Today's target is an antitoxin from Actinomycetes, possibly just one domain of it.

Target sequence: MSRVRIDRQAAKKLGRGMGDRLSAIIDAIAASHGDKSVDEIEAELDRQMAVAGVTGGSWRGTAEAIAAGETVDLRAP

Our binder is a nanobody, and residue numbers simply count along each chain; its starting sequence is: EVQLLESGGGLVQPGGSLRLSCAASGRTDEISIMAWFRQAPGKERELVSEIDTDGNTKYADSVKGRFTISRDNSKNTLYLQMNSLKPEDTAVYYCNAAIKYGDLYIHYWGQGTLVTVSS

Predicted complex (target, then binder):
Amino acid sequence: MSRVRIDRQAAKKLGRGMGDRLSAIIDAIAASHGDKSVDEIEAELDRQMAVAGVTGGSWRGTAEAIAAGETVDLRAP
Amino acid sequence: EVQLLESGGGLVQPGGSLRLSCAASGRTDEISIMAWFRQAPGKERELVSEIDTDGNTKYADSVKGRFTISRDNSKNTLYLQMNSLKPEDTAVYYCNAAIKYGDLYIHYWGQGTLVTVSS
């Protein structure tokens, strides 16, 4: 069960394949690191997203949502 | 989403030349950087060359003066002209395109094309 919500504009821009890939990464990290500190979650997000071909920006907000047990929103910029 | 398809790899003797092509399709109007990477067996993937939308280029030191990157914006096609090839250039060559997504860069990769330089 995914904890990720992707808005319609983000899904269009990312494409279904990349959107699904990002959601899978976030769900995996939520499962493996959900009880870790925000800093630890962010570091793992940075690492796995870079492997998936996503660089730059900040994953801090996503890390905070994971640590809080909240839904992660992926919005269009 | 961007799809990338490389072609032009093959077997060539040292000192020879090859020209690689990478055709981009999909959301190509948002590509900010295109690049060639290569990966030799047992080694990490390394940047060979990149070109931005303004035509600014970068090259790995090992290929400067021998390789030339270029881009045909009207065809959304990236090229790599490889001259004076050496056995150490043997690798799978990958095309890469980066789309800016807010503050993020999203990279798309081709399947790769094999270049073998052997006497």

Everything I report about structure and binding is a computed prediction, and none of it has been measured in an assay.

The first design makes one mutation in CDR3 of the starting nanobody, Y101D. It is expected to be a much weaker binder, so the starting sequence remains the parent. In the parent, binder Tyr101 lies against Lys13, Leu14 and Pro77 of the target and hydrogen-bonds to the backbone of Arg75. With Asp101, the model no longer places the side chain reliably. A likely reason is that a small, charged side chain cannot replace the broad contact of an aromatic ring here.

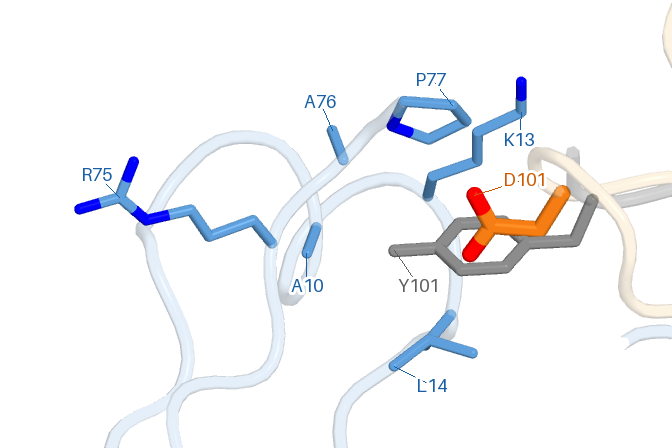
Close-up of Y101D, with the old side chain in gray, the new one in orange and target residues including Lys13, Leu14, Arg75 and Pro77 in blue. These views use one predicted model apiece and draw its polar contacts as dashes; some don't hold up in repeat predictions, and the text doesn't count them.

The second design leaves Tyr101 alone and mutates the far end of the same loop: H107N. Predicted binding is improved, and this design becomes the parent. His107 of the binder already pairs backbone to backbone with target Gly53, rests against that glycine, and hydrogen-bonds to Thr55. Asn107 keeps all of this and adds a side-chain hydrogen bond to the backbone of Gly53. Asn is small and polar, which probably suits a stretch of target offering a glycine backbone and a threonine.

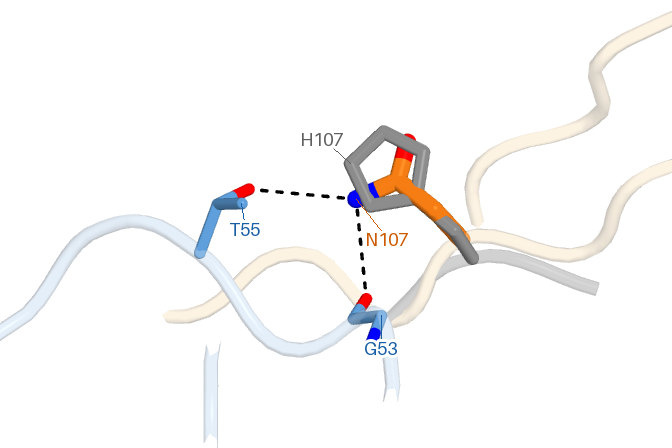
Close-up of H107N, with target residues Gly53 and Thr55.

Now three mutations at once, all in CDR3: Y101D, L104K and Y105E. Predicted binding is greatly reduced, and the parent stays as it was. Before the change, Tyr101 covers Lys13, Leu14 and Pro77, Leu104 sits against Val54, Gly57 and Trp59 of the target, and Tyr105 pairs through its backbone with Thr55. Afterwards none of the three new residues has a dependable position in the model. Y101D alone was already enough for a large loss, so we can't say how much the other two add. Still, putting a charged Lys where Leu104 met Val54 and Trp59 looks like a poor match in polarity.

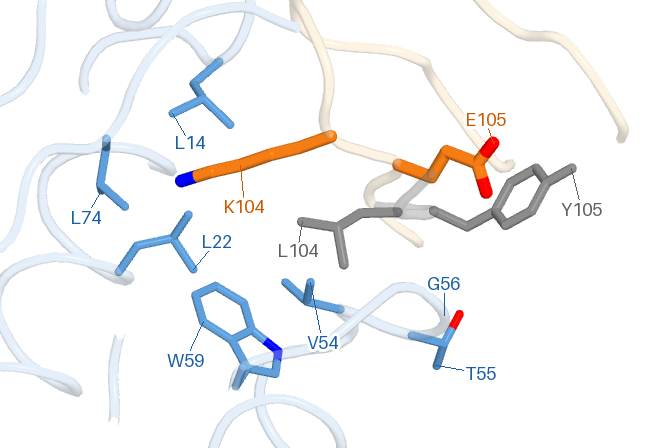
Close-up of L104K and Y105E, laid onto the earlier design's pose, with target residues including Val54, Thr55 and Trp59.

The next design returns to position 101 with a different residue and changes its neighbor too: Y101S and G102L. Here again we get a far weaker predicted binder, and the parent is kept. The contacts of Tyr101 are the ones we have seen, while Gly102 has only a slight contact with target Pro77. Neither Ser101 nor Leu102 is placed with confidence. Serine is uncharged, so charge can't be the whole story at 101; the shared feature of Asp and Ser is that both are small and lack a ring. What Leu102 contributes, this pair can't tell us.

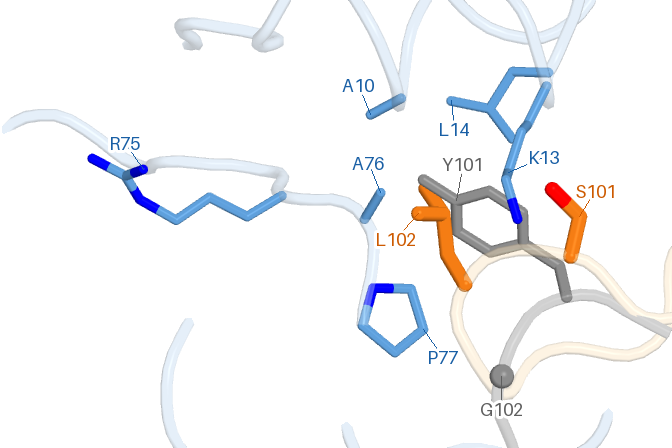
Close-up of Y101S and G102L, with target residues including Lys13, Leu14, Arg75 and Pro77.

What about keeping a ring at 101? This design combines Y101F with S32D in CDR1. It is expected to be a stronger binder than the parent, and it takes over as the parent. Ser32 has no steady contact with the target, whereas Asp32 forms a salt bridge with Lys13. At 101, Phe gives up the hydrogen bond to the backbone of Arg75 but lies against Ala10, Lys13, Leu14 and Ala76. Ile99 of the binder also gains contact with Lys13. The new opposite charge beside Lys13 is a plausible help, though the two mutations came together and the credit can't be divided.

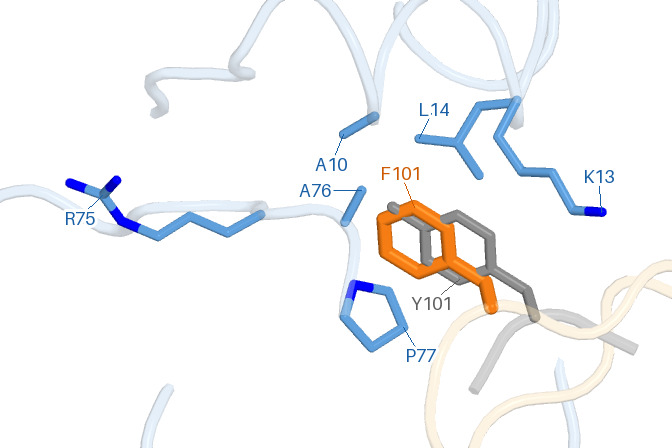
Close-up of Y101F, with target residues including Ala10, Lys13, Leu14 and Ala76.

Ile99, which now touches Lys13, is the next residue to change: I99F. Predicted binding is essentially unchanged, and the parent is retained. Phe99 makes only light contact with Lys13 and Leu14, and the salt bridges from Glu30 and Asp32 to Lys13 are both missing from this model. On paper that looks like a loss, yet the prediction doesn't move, and the contacts don't explain why. It is a useful caution against counting every modelled salt bridge as a gain in binding.

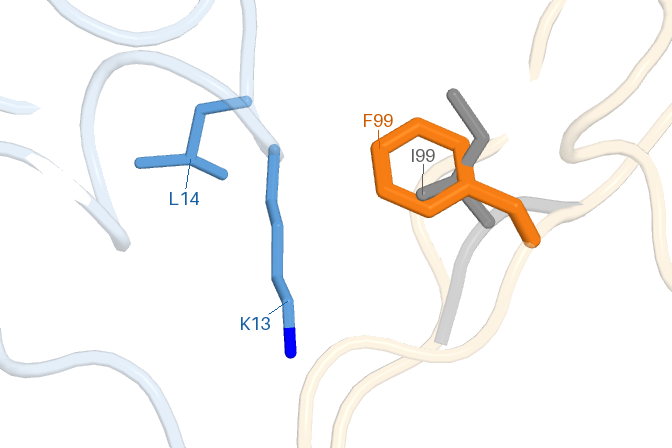
Close-up of I99F, with target residues Lys13 and Leu14.

We now pair a CDR1 mutation with one in CDR3: E30V and N107G. Predicted binding drops sharply, so the parent is unchanged. Glu30 had a salt bridge and close contact with Lys13, and Val30 only grazes that lysine. Asn107 had its side-chain hydrogen bonds to Thr55 and to the backbone of Gly53; Gly107 keeps just the backbone pairing with Gly53. Glycine has no side chain to make the lost bonds, which probably matters, but E30V may share the blame.

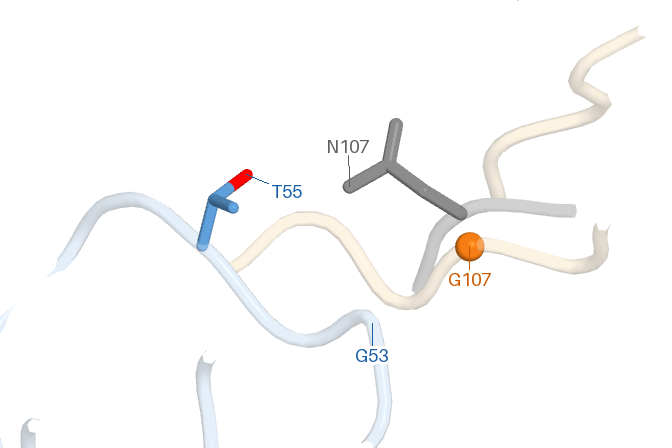
Close-up of N107G, with target residues Gly53 and Thr55.

The following design enlarges two CDR3 side chains, F101W and L104F. The model expects a stronger binder, and this becomes the parent. Trp101 still covers Ala10, Lys13 and Leu14, now reaches Leu22, Trp59 and Leu74, and hydrogen-bonds to the backbone of Arg75. Phe104 holds on to Val54, Gly57 and Trp59 and adds Gly56 and Ser58. The Asp32 salt bridge to Lys13 is lost along the way. The larger aromatic surfaces probably more than make up for it, although this design alone can't say which of the two matters more.

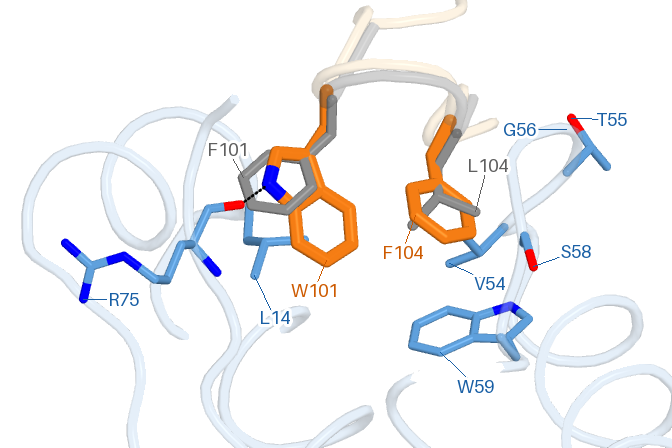
Close-up of F101W and L104F, with target residues including Leu14, Val54, Ser58, Trp59 and Arg75.

Next come three mutations: R27N in CDR1, with F104L and I106L in CDR3. The result is a much weaker predicted binder, and the parent stays. Arg27 of the parent hydrogen-bonds to the backbones of Lys12 and Lys13, and Asn27 makes only faint contacts there. Leu104 no longer touches Gly56 or Ser58, and Leu106 keeps Leu14 and Val54 but not Met18. Trp101 shifts as well, losing Leu22, Trp59 and Leu74 while picking up Pro77. The shorter Asn and the smaller Leu104 are both reasonable suspects, and the three can't be separated here.

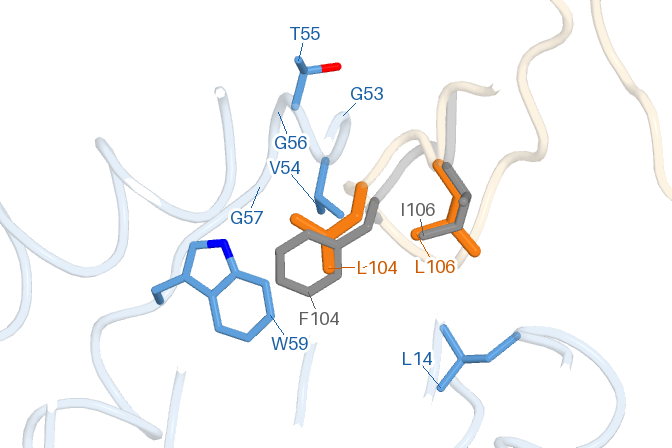
Close-up of F104L and I106L, with target residues including Leu14, Val54, Gly56 and Trp59.

I106L comes back in other company, together with E30Y and K100A. This time predicted binding is improved, and the design becomes the parent. Tyr30 only brushes Lys12 and Lys13, where Glu30 had a salt bridge to Lys13. Ala100 forms a hydrogen bond to Lys13 through its own backbone, and Leu106 keeps the contacts Ile106 had, with Leu14, Met18 and Val54. Elsewhere Asp32 regains its salt bridge with Lys13, Arg27 reaches Gly15, and Glu1 loses a bond to the backbone of Gly17. Removing the positive charge of Lys100 close to Lys13 may help, but three mutations share the result.

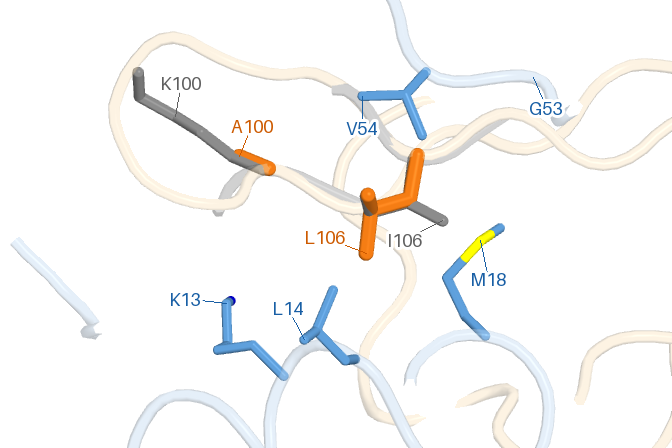
Close-up of K100A and I106L, with target residues including Lys13, Leu14, Met18 and Val54.

Position 104 is now tested by itself, with F104V. Predicted binding is much reduced, and the parent is kept. Val104 still meets Val54, Gly56 and Gly57 but loses Ser58 and Trp59. Trp101 also lets go of Leu22 and Trp59, and Asp32 loses its salt bridge. Valine is greasy enough, so the likelier problem is that it is too small and has no ring.

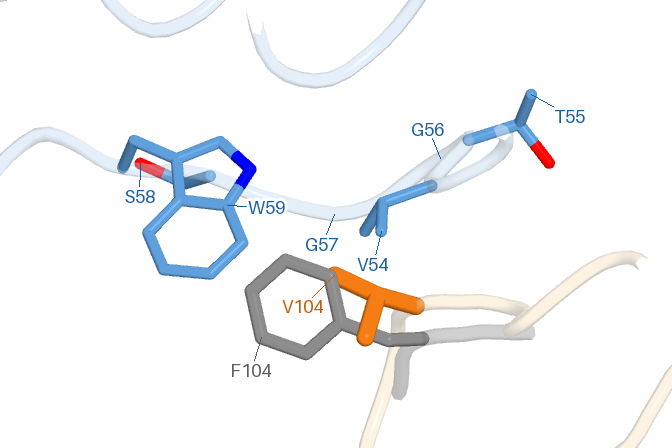
Close-up of F104V, with target residues including Val54, Gly57, Ser58 and Trp59.

Three positions change in the next design: R27K, G102N and L106I. It is expected to be a weaker binder, and the parent carries on. Lys27 keeps its contact with Gly15 but not the hydrogen bonds to the backbones of Lys12 and Lys13. Asn102 gains one to the backbone of Arg75, and Ile106 touches the same three residues as Leu106. Asp32 again loses Lys13. Lysine keeps the positive charge of arginine, so the lost hydrogen bonds are a more natural explanation than charge, though not an isolated one.

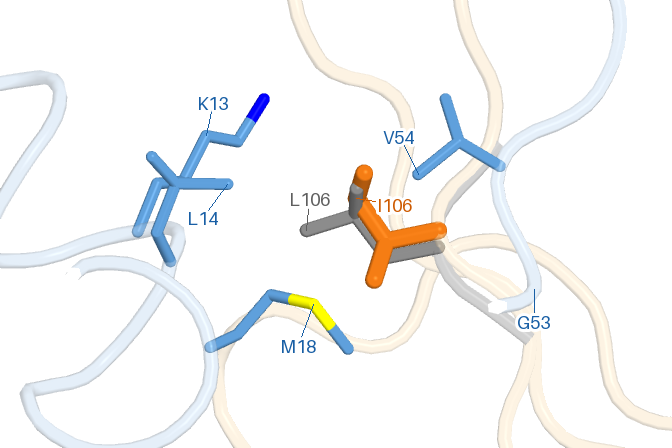
Close-up of L106I, with target residues including Leu14, Met18 and Val54.

Then Y30E and F104L are made together. Predicted binding falls by a wide margin, and the parent remains. Glu30 makes only slight contact with Lys13, without a salt bridge this time. Leu104 loses Gly56 and Ser58, while Trp101 loses Leu22 and gains Pro77. The Asp32 salt bridge and the contact of Arg27 with Gly15 also go. The smaller side chain at 104 is a fair suspect, but this pair doesn't prove it.

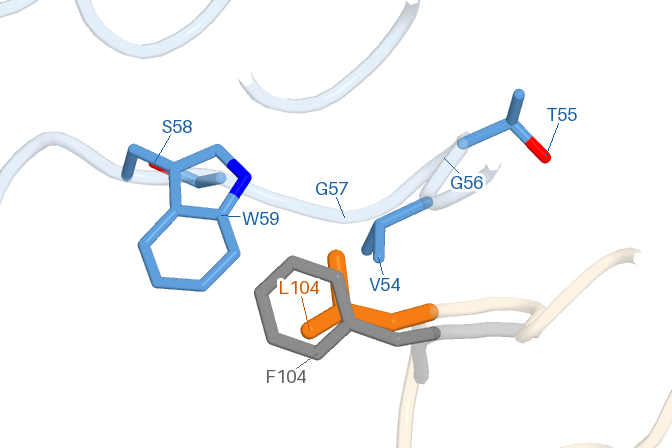
Close-up of F104L, made alongside Y30E, with target residues including Val54, Gly56, Ser58 and Trp59.

So let's look at F104L on its own. It too gives a far weaker predicted binder, and the parent holds. Leu104 still rests against Val54, Gly57 and Trp59, but Gly56 and Ser58 are lost, and Trp101 loses both Trp59 and its hydrogen bond to the backbone of Arg75. This single mutation is enough for a large drop, which suggests that the ring of Phe104 is worth more than greasiness alone.

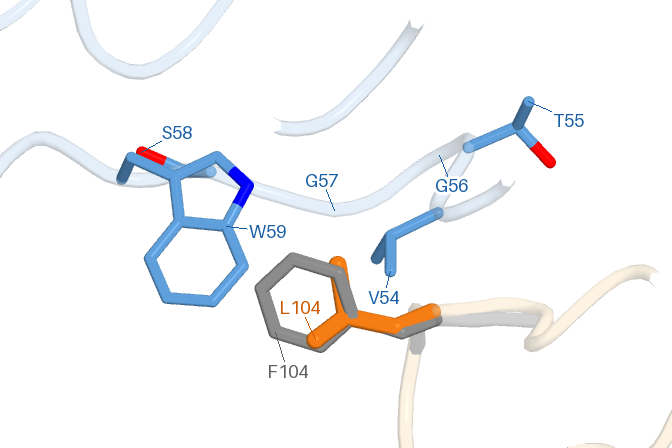
Close-up of F104L as a single mutation, with target residues including Val54, Gly56, Ser58 and Trp59.

At the end of CDR3 we try Y108Q. Predicted binding is again much reduced, and the parent doesn't change. Tyr108 sits against Met18 of the target, while Gln108 hardly reaches it, and Asn107 loses its close contact with Gly53. Glutamine is polar and has no ring, so it is probably a poorer partner for methionine.

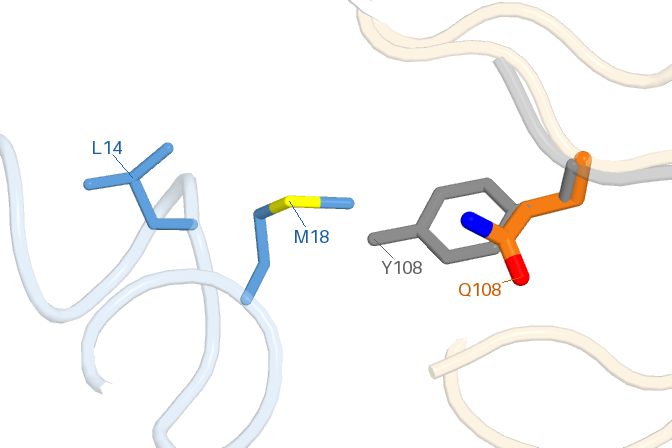
Close-up of Y108Q, with target residues Leu14 and Met18.

Back in CDR1, the next design carries R27Y alone. The prediction is for weaker binding, and the parent is kept. Tyr27 lies against Lys12, Lys13 and Gly15, which is more contact than Arg27 had, but it hydrogen-bonds only to the backbone of Lys12 and no longer to that of Lys13. Trp101 also loses Trp59 and its bond to the backbone of Arg75. The extra aromatic contact apparently doesn't pay for the lost hydrogen bonds.

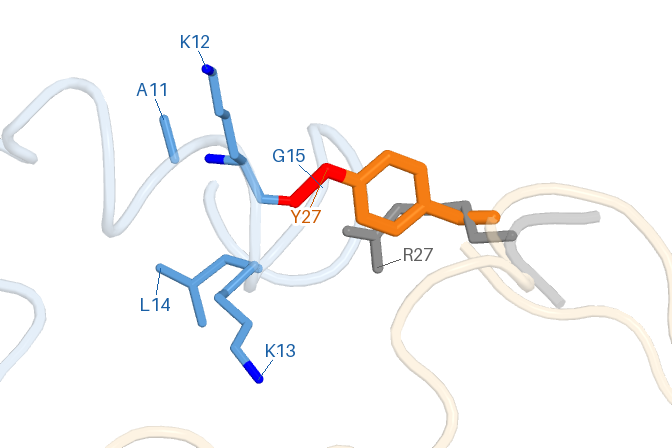
Close-up of R27Y, with target residues including Lys12, Lys13 and Gly15.

That leaves the design with E30Y, K100A and I106L as the best overall. It also carries H107N, S32D, Trp101 and Phe104, and it is predicted to bind far better than the starting nanobody: EVQLLESGGGLVQPGGSLRLSCAASGRTDYIDIMAWFRQAPGKERELVSEIDTDGNTKYADSVKGRFTISRDNSKNTLYLQMNSLKPEDTAVYYCNAAIAWGDFYLNYWGQGTLVTVSS

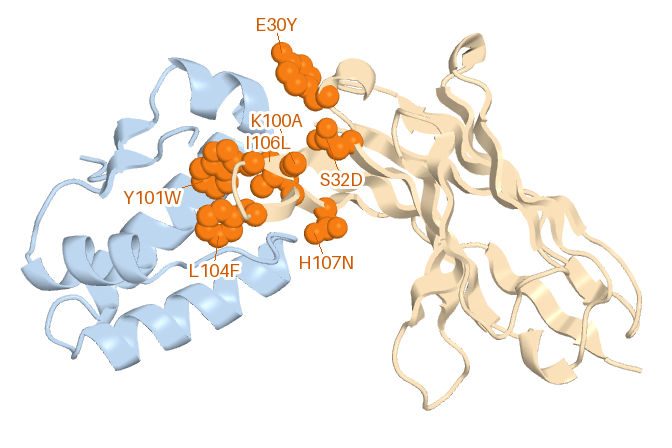
The whole final complex, with the target in pale blue, the binder in pale orange, and the side chains that differ from the start as orange spheres.

What do the predictions favor against this target? Above all, a CDR3 with large aromatic side chains. Position 101 wants a ring against Lys13 and Leu14: Asp fails there by itself, and Ser fails alongside G102L. Trp reaches furthest, though it arrived together with Phe104. At 104, Phe is the clear preference in the final setting, since Leu and Val each cost a lot on their own. Tyr108 should stay aromatic against Met18.

Position 107 favors a small polar side chain that can hydrogen-bond around Gly53 and Thr55. Asn beats His there, and Gly looks poor, though it was tried only with E30V. Position 106 needs a greasy residue for Leu14, Met18 and Val54, with no clear choice between Ile and Leu. In CDR1, Arg27 is favored for its bonds to the backbones of Lys12 and Lys13: Tyr is worse alone, and Lys and Asn appear only in weaker combinations.

Asp32 suits the positive charge of Lys13, but its salt bridge comes and goes between models, so treat it as a bonus. Position 30 and Ala100 remain unsettled, because their mutations never came alone. The things to avoid are small or charged residues at 101, anything smaller than Phe at 104, and a polar replacement for Tyr108.